The target is a PadR family transcriptional regulator from a Gemmatimonadota bacterium, and the sequence used here may be just one domain of the protein.

Target sequence: MEKVGEFELLVLLAILRQEEEPYANRVREDLEENAGRRVTRGALYRTLDRLAKKGLLEWELEPSSVPERGGHPMRRLLVTEEGVAAASASREVLLRYFEALGPIGPA

The starting design was a 67-residue minibinder: QSFDEALEHAVDELFKAMRNLVQLAKAGDKEGYEKERERFIRLFDDLIEFYRRRRRRRRRRRRRRRR

The site on the target is mostly helical. It offers a nonpolar surface that includes L10, L13, L16, L94, L95 and F98, the charged side chains R17, E81 and R91, and a loop bearing G102 and I104. The binder lay across it with two helices. Each variant was built on the best design so far, called the reference, and compared with it. All structures and binding effects described here were computed, and it would take experiments to confirm them.

## Variant 1: R52Y

R52Y gave a poorer predicted binder than the starting design. In the binder's second helix, R52 had formed a salt bridge with the target's E81, which a neutral tyrosine cannot do. Losing that charge pair may have contributed, but the variant could not be placed reliably on the target, so its own contacts were unknown.

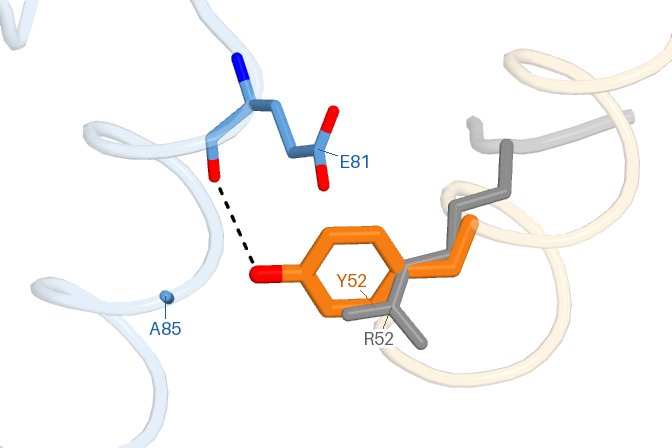
R52Y is shown near the target's E81 and A85, with the old side chain in gray, the new one in orange and target residues in blue. The close-ups each come from a single predicted structure, whose polar contacts are dashed; the text goes by what most predictions agree on, which may be fewer bonds.

## Variant 2: Y33Q and F40K

With Y33Q and F40K, the modelled interaction got weaker. Both sites lie in the second helix. Y33 had hydrogen-bonded to the backbone of the target's L95 and rested against F98, E99 and I104, while F40 had covered the target's R91, L94 and L95. No dependable binding mode emerged. Trading aromatic rings for flexible polar chains probably cost nonpolar contact, though the two effects could not be separated.

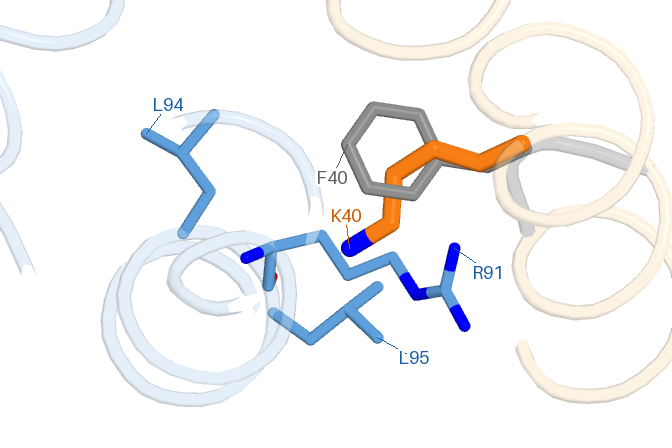
F40K is shown with the target's R91, L94 and L95, the variant laid onto the earlier design's pose.

## Variant 3: A25S

A25S produced a better predicted binder. In the first helix, A25 had simply touched the target's I104. Serine kept that contact and added hydrogen bonds to the target's backbone at F98, E99 and G102. A small hydroxyl can satisfy exposed backbone groups while demanding little room, which likely explains the gain, even though the binder's R52 lost its salt bridge to the target's E81. This variant became the reference.

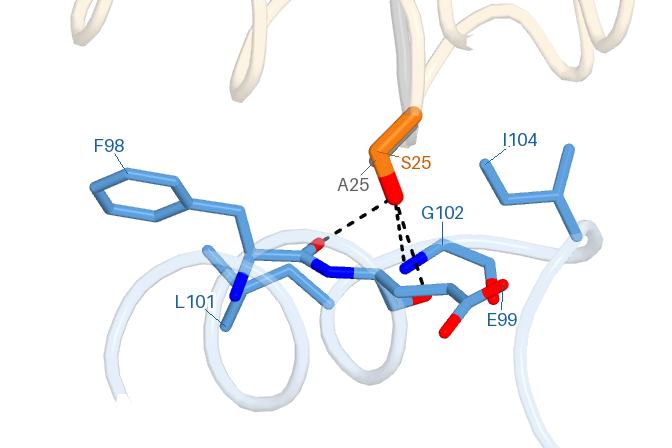
A25S is shown among the target's F98, E99, L101, G102 and I104.

## Variant 4: L21R, F40M and R54E

Combining L21R, F40M and R54E made the modelled interaction much weaker. In the reference, L21 of the first helix sat against the target's L95 and F98, F40 met its R91 and L95, and R54 of the second helix formed a salt bridge with its E19. The variant's position on the target was uncertain. A charge in a nonpolar patch, a missing ring and an acid facing another acid were all plausible causes.

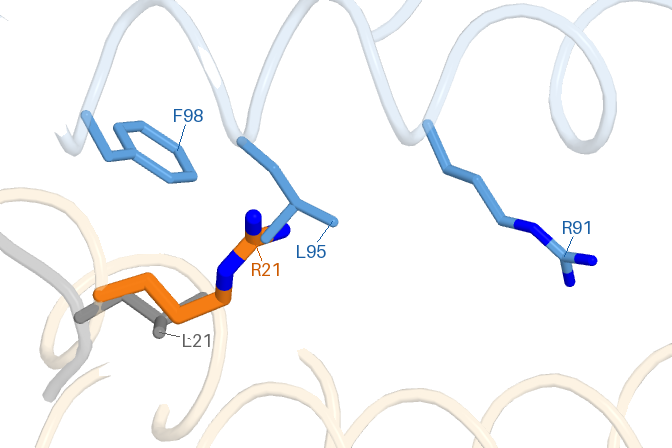
L21R is shown with the target's R91, L95 and F98, the variant laid onto the earlier design's pose.

## Variant 5: V11T, V22A and R37W

The variant carrying V11T, V22A and R37W was a poorer predicted binder. On the first helix, V11 had contacted the target's L13, L16 and R17, and V22 its F98 and L101. On the second, R37 had leaned on the target's L95. Threonine is more polar than valine, alanine is smaller, and tryptophan brings rigid bulk. Without a trustworthy model of the complex, the loss could not be assigned to any one of them.

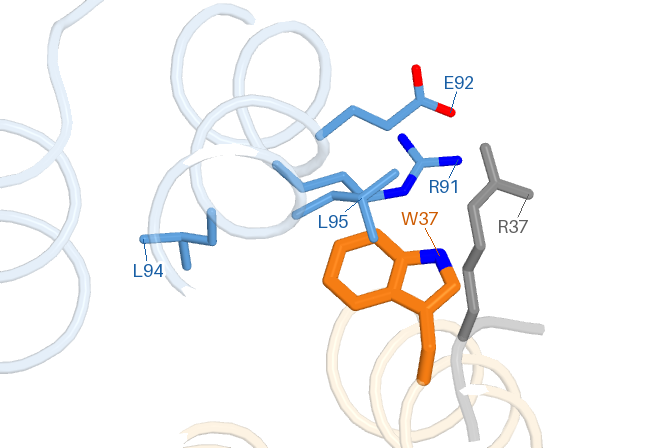
R37W is shown beside the target's R91, E92, L94 and L95.

## Variant 6: R52Y and R65A

R52Y together with R65A left the modelled interaction much weaker. In this reference, R52 only grazed the target's E81, and R65, in the arginine-rich end of the second helix, had no stable contact. The variant found no clear placement, and such sparse original contacts do not explain so large a drop.

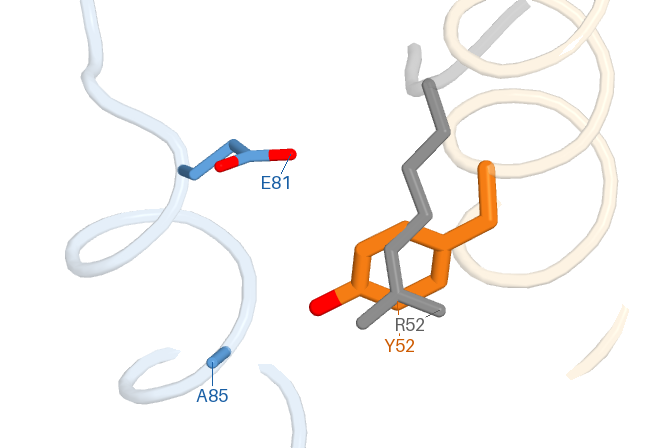
R52Y is shown next to the target's E81 and A85.

## Variant 7: M18Y, S25M and G28I

M18Y, S25M and G28I yielded a much poorer predicted binder. M18, in the first helix, had lain against the target's L10 and F98, and G28, in the loop between the helices, had brushed its P103 and I104. Methionine at 25 removed the hydroxyl that bonded to the target's backbone. Every replacement was larger, so crowding is a reasonable guess, but no reliable bound arrangement was available to confirm it.

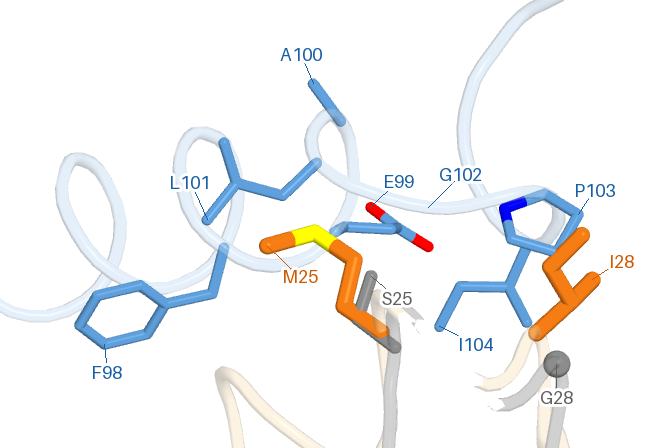
S25M and G28I are shown with target residues F98 through I104, the variant laid onto the earlier design's pose.

## Variant 8: V11I and V22E

The modelled interaction got stronger with V11I and V22E. Like the valine before it, I11 met the target's L13, L16 and R17, while E22 kept the contact with L101 and gave up F98. Along the same helix, the binder's L14, F15 and M18 gained contacts with the target's L13, N34 and L9, respectively. Isoleucine's extra carbon may have helped the helix settle, although neither mutation was tested alone. Both were carried into the new reference.

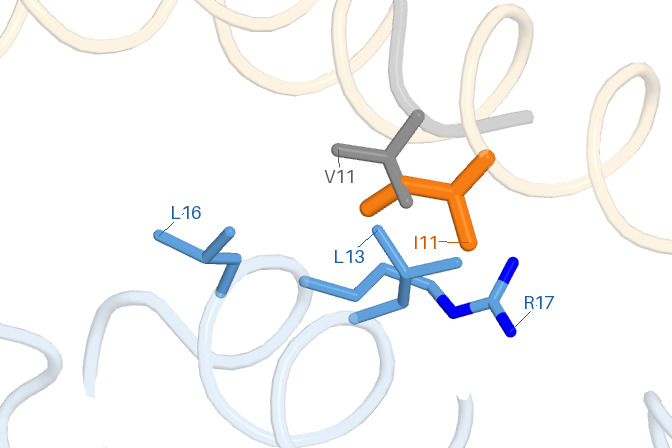
V11I is shown against the target's L13, L16 and R17.

## Variant 9: L21R

On its own, L21R made a much poorer predicted binder. Leucine had nestled against the target's L95 and F98, and with arginine the complex could no longer be modelled with confidence. Burying a charge among nonpolar side chains means stripping away its water without supplying a partner, which was the likely penalty here. This mutation may also account for much of the loss in variant 4.

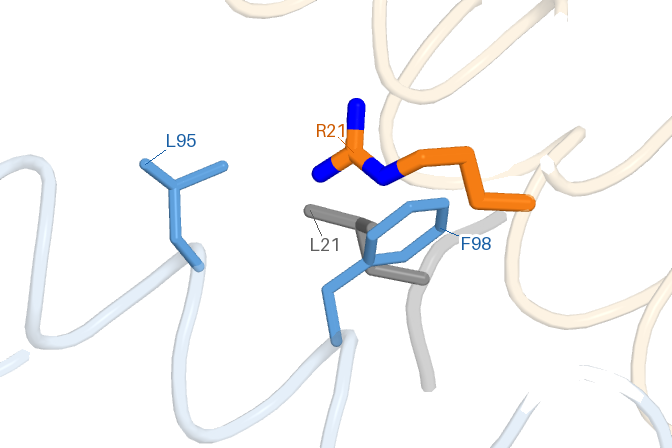
L21R is shown facing the target's L95 and F98.

## Variant 10: S25T

S25T made the modelled interaction much weaker. Threonine kept the hydrogen bond to the backbone of the target's F98 but lost those to E99 and G102, instead pressing against these residues, L101 and I104. Elsewhere, contacts were rearranged, with the binder's L14 leaving the target's L13 and Y33 leaving F98. The added methyl group probably kept the hydroxyl from sitting where serine's had, a sign that this spot has little spare room.

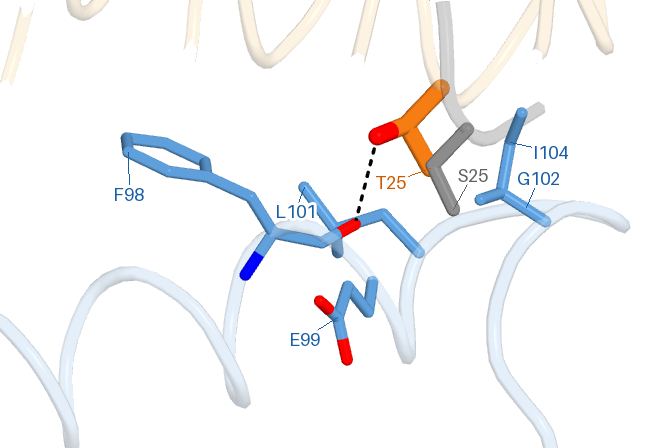
S25T is shown surrounded by the target's F98, E99, L101, G102 and I104.

## Variant 11: D4A, R52Y and R55L

A much poorer predicted binder resulted from D4A, R52Y and R55L. D4, near the binder's N-terminus, had no steady partner, whereas R52 and R55 in the second helix both formed salt bridges with the target's E81 in this reference. The variant could not be positioned with any certainty. Surrounding a glutamate with greasy side chains in place of its charge partners may have been unfavorable, but no single cause was isolated.

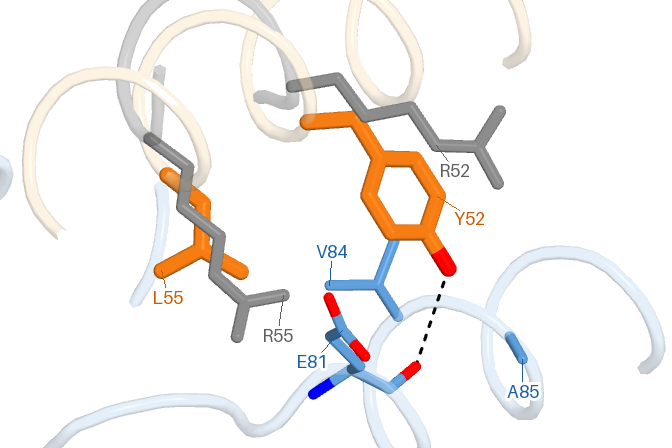
R52Y and R55L are shown near the target's E81, V84 and A85.

## Variant 12: E8K

With E8K, the modelled interaction got weaker. Both the old glutamate and the new lysine, early in the first helix, touched the target's R17, so the mutation put a positive charge beside another. Repulsion is a likely explanation. The binder also lost the contacts of M18 and L47 with the target's L9 and L13, as well as the salt bridge from R52 to the target's E81.

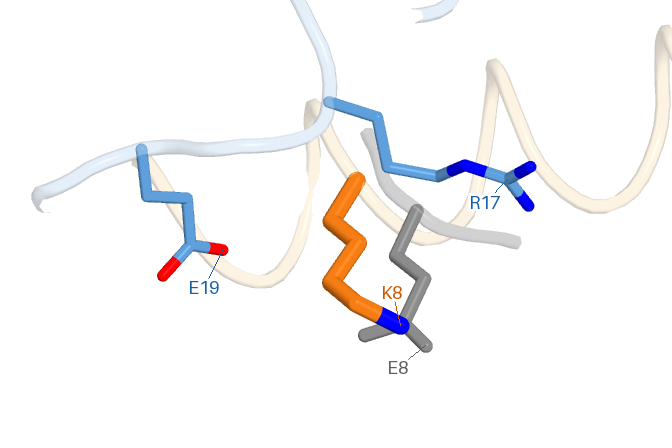
E8K is shown with the target's R17 and E19.

## Variant 13: I41N

I41N was a poorer predicted binder. In the second helix, I41 had rested on the target's R91 and L95 while its backbone hydrogen-bonded to R91. Asparagine kept that bond and added another to R91, but lost the nonpolar contacts, and the binder's L21 also parted from the target's L95. The new polar contact apparently did not repay the lost hydrophobic cover.

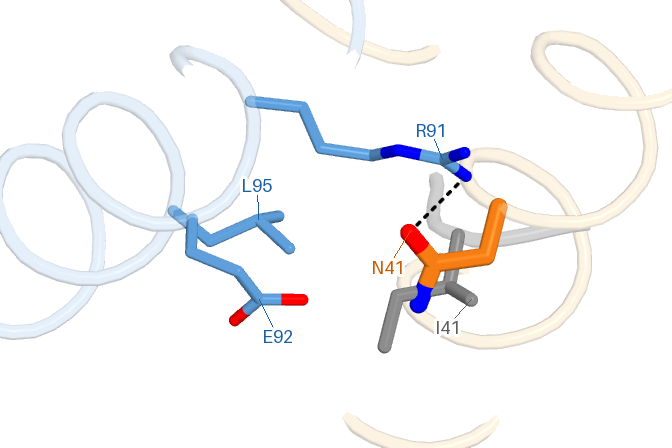
I41N is shown beside the target's R91, E92 and L95.

## Variant 14: E8D, R52Y and R55Q

E8D, R52Y and R55Q together made the modelled interaction stronger. Where E8 had merely touched the target's R17, the shorter D8 formed a salt bridge with it. The binder's salt bridges to the target's E81 disappeared, with Y52 lying against that residue and Q55 holding no lasting contact. The binder's Y51 also lost its hydrogen bond to the backbone of the target's V79.

The new charge pair may have outweighed these losses, but credit belongs to the set. R52Y had appeared only in weaker predicted binders until then, so its effect seems to depend on the accompanying changes. All three mutations entered the reference.

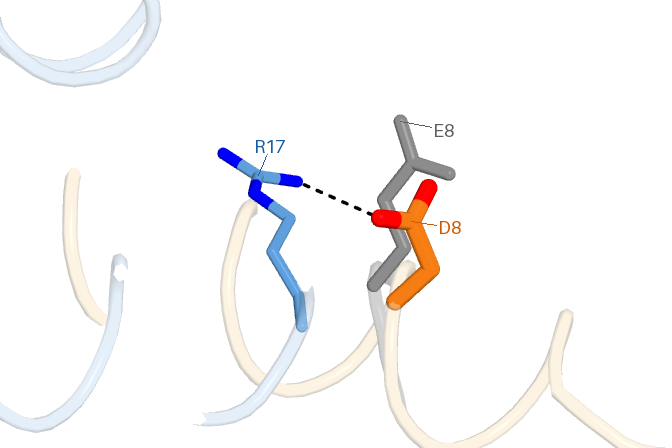
E8D is shown with the target's R17.

## Variant 15: D8K, I41N and R65A

D8K, I41N and R65A gave a much poorer predicted binder. K8 lost the salt bridge to the target's R17 and touched its E19 instead. N41 retained the backbone hydrogen bond to the target's R91 but no longer covered R91 and L95, and position 65 remained without a stable contact. Lysine at 8 and asparagine at 41 had each been unfavorable alone, so their costs probably combined.

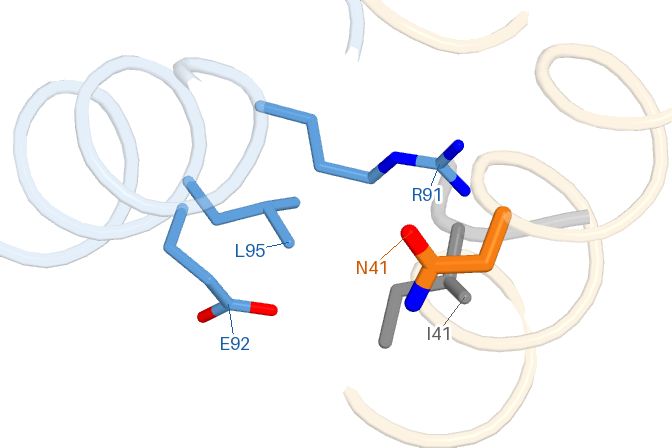
I41N is shown near the target's R91, E92 and L95.

## Variant 16: F15R and R54L

The modelled interaction became much weaker with F15R and R54L. F15, in the first helix, had fitted among the target's L10, L13, R17, N34 and A35, and R54 had hydrogen-bonded to the backbone of its L16. No convincing complex was obtained. Arginine would bring a charge into a largely nonpolar pocket beside the target's R17, and leucine's side chain cannot hydrogen-bond, so either mutation could have contributed.

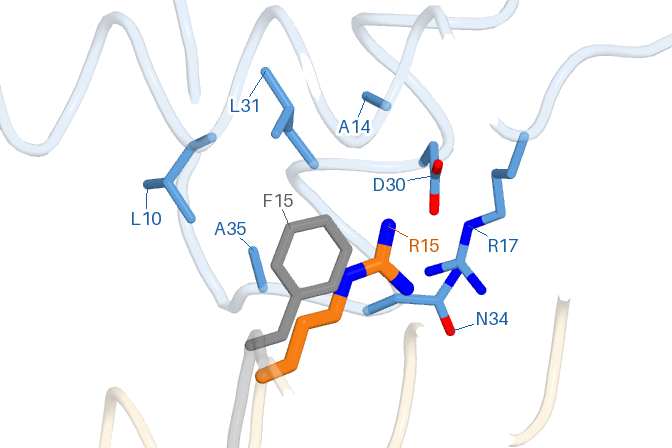
F15R is shown with the target's L10, A14, R17, D30, L31, N34 and A35, the variant laid onto the earlier design's pose.

## Variant 17: Q55L

Q55L alone produced a much poorer predicted binder. Glutamine had made no steady contact, and leucine only skimmed the target's E81 and V84. The binder's Y52 gained a contact with the target's V84, but far away I11 lost the target's L13 and L16, and L14 lost L13. This suggests that the binder shifted, although the local contacts do not explain the size of the effect.

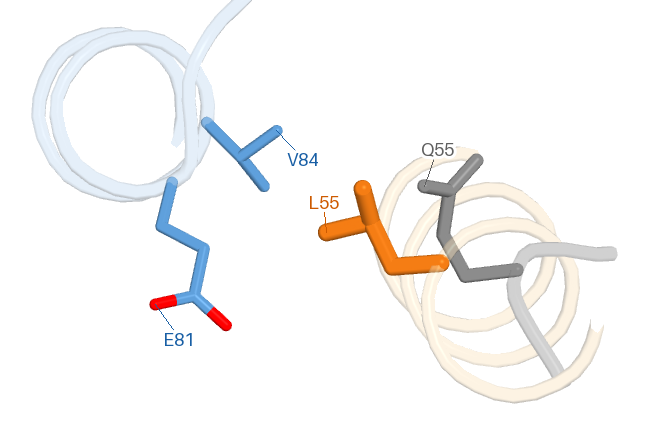
Q55L is shown next to the target's E81 and V84.

## Variant 18: F3V, S25A and I41N

With F3V, S25A and I41N, the modelled interaction got weaker. F3, near the N-terminus, had only brushed the target's E19, and valine made no regular contact. A25 still touched the target's I104 but lacked serine's hydrogen bonds to the backbone, and N41 again gave up the nonpolar contacts with the target's R91 and L95. The result agreed with the earlier single mutations at 25 and 41, and the reference was kept.

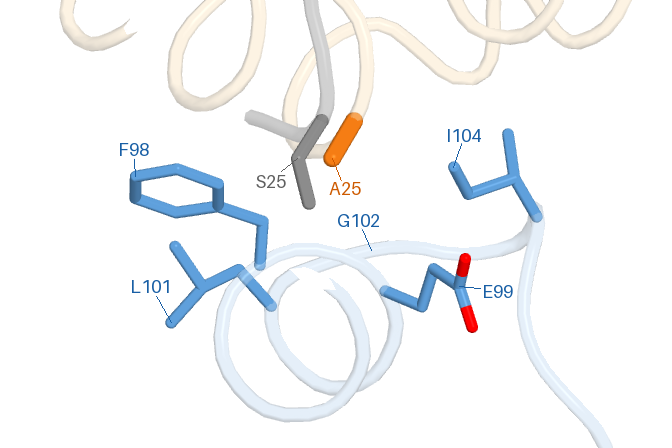
S25A is shown among the target's F98, E99, L101, G102 and I104.

## The resulting design

The best design overall was variant 14, which carried E8D, V11I, V22E, A25S, R52Y and R55Q. It was a much better predicted binder than the starting design, and its interface was modelled with confidence.

Final sequence: QSFDEALDHAIDELFKAMRNLEQLSKAGDKEGYEKERERFIRLFDDLIEFYYRRQRRRRRRRRRRRR

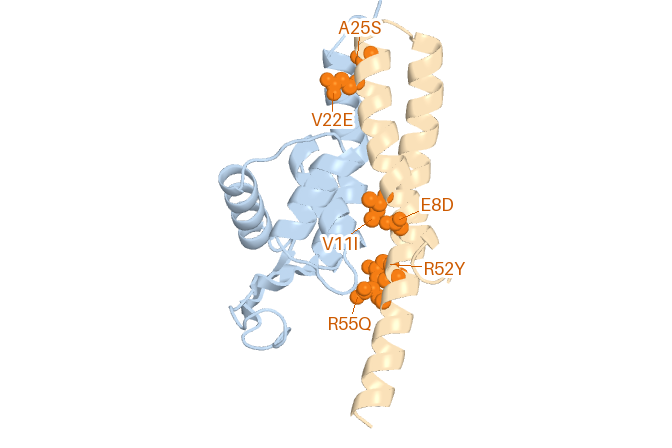
The whole final complex is shown with the target in pale blue, the binder in pale orange and the side chains that differ from the start as orange spheres.

## What this target wants from a binder

The predictions favor a continuous hydrophobic face across both binder helices. I11, L14, F15 and M18 covered the region around the target's L10 and L13, while L21, Y33, F40 and I41 covered that around its L95 and F98. Single mutations supported leucine at 21 and isoleucine at 41, whereas the case for aromatic rings at 15, 33 and 40 rested on combined mutations. The binder's F44, I48 and Y51 extended this face toward the target's S88 and V84 but were never varied.

Around that face, the predictions favor precisely sized polar groups: serine at binder position 25 for the target's backbone from F98 to G102, and an acid at 8, aspartate in the best design, for the target's R17. The unchanged D12 and D45 also paired with the target's R17 and R91, respectively. Salt bridges to the target's E81 were dispensable in the best combination, where the binder had tyrosine at 52 and glutamine at 55.

The computed results argue against arginine at binder position 21, lysine at 8, asparagine at 41, leucine at 55 and side chains larger than serine at 25.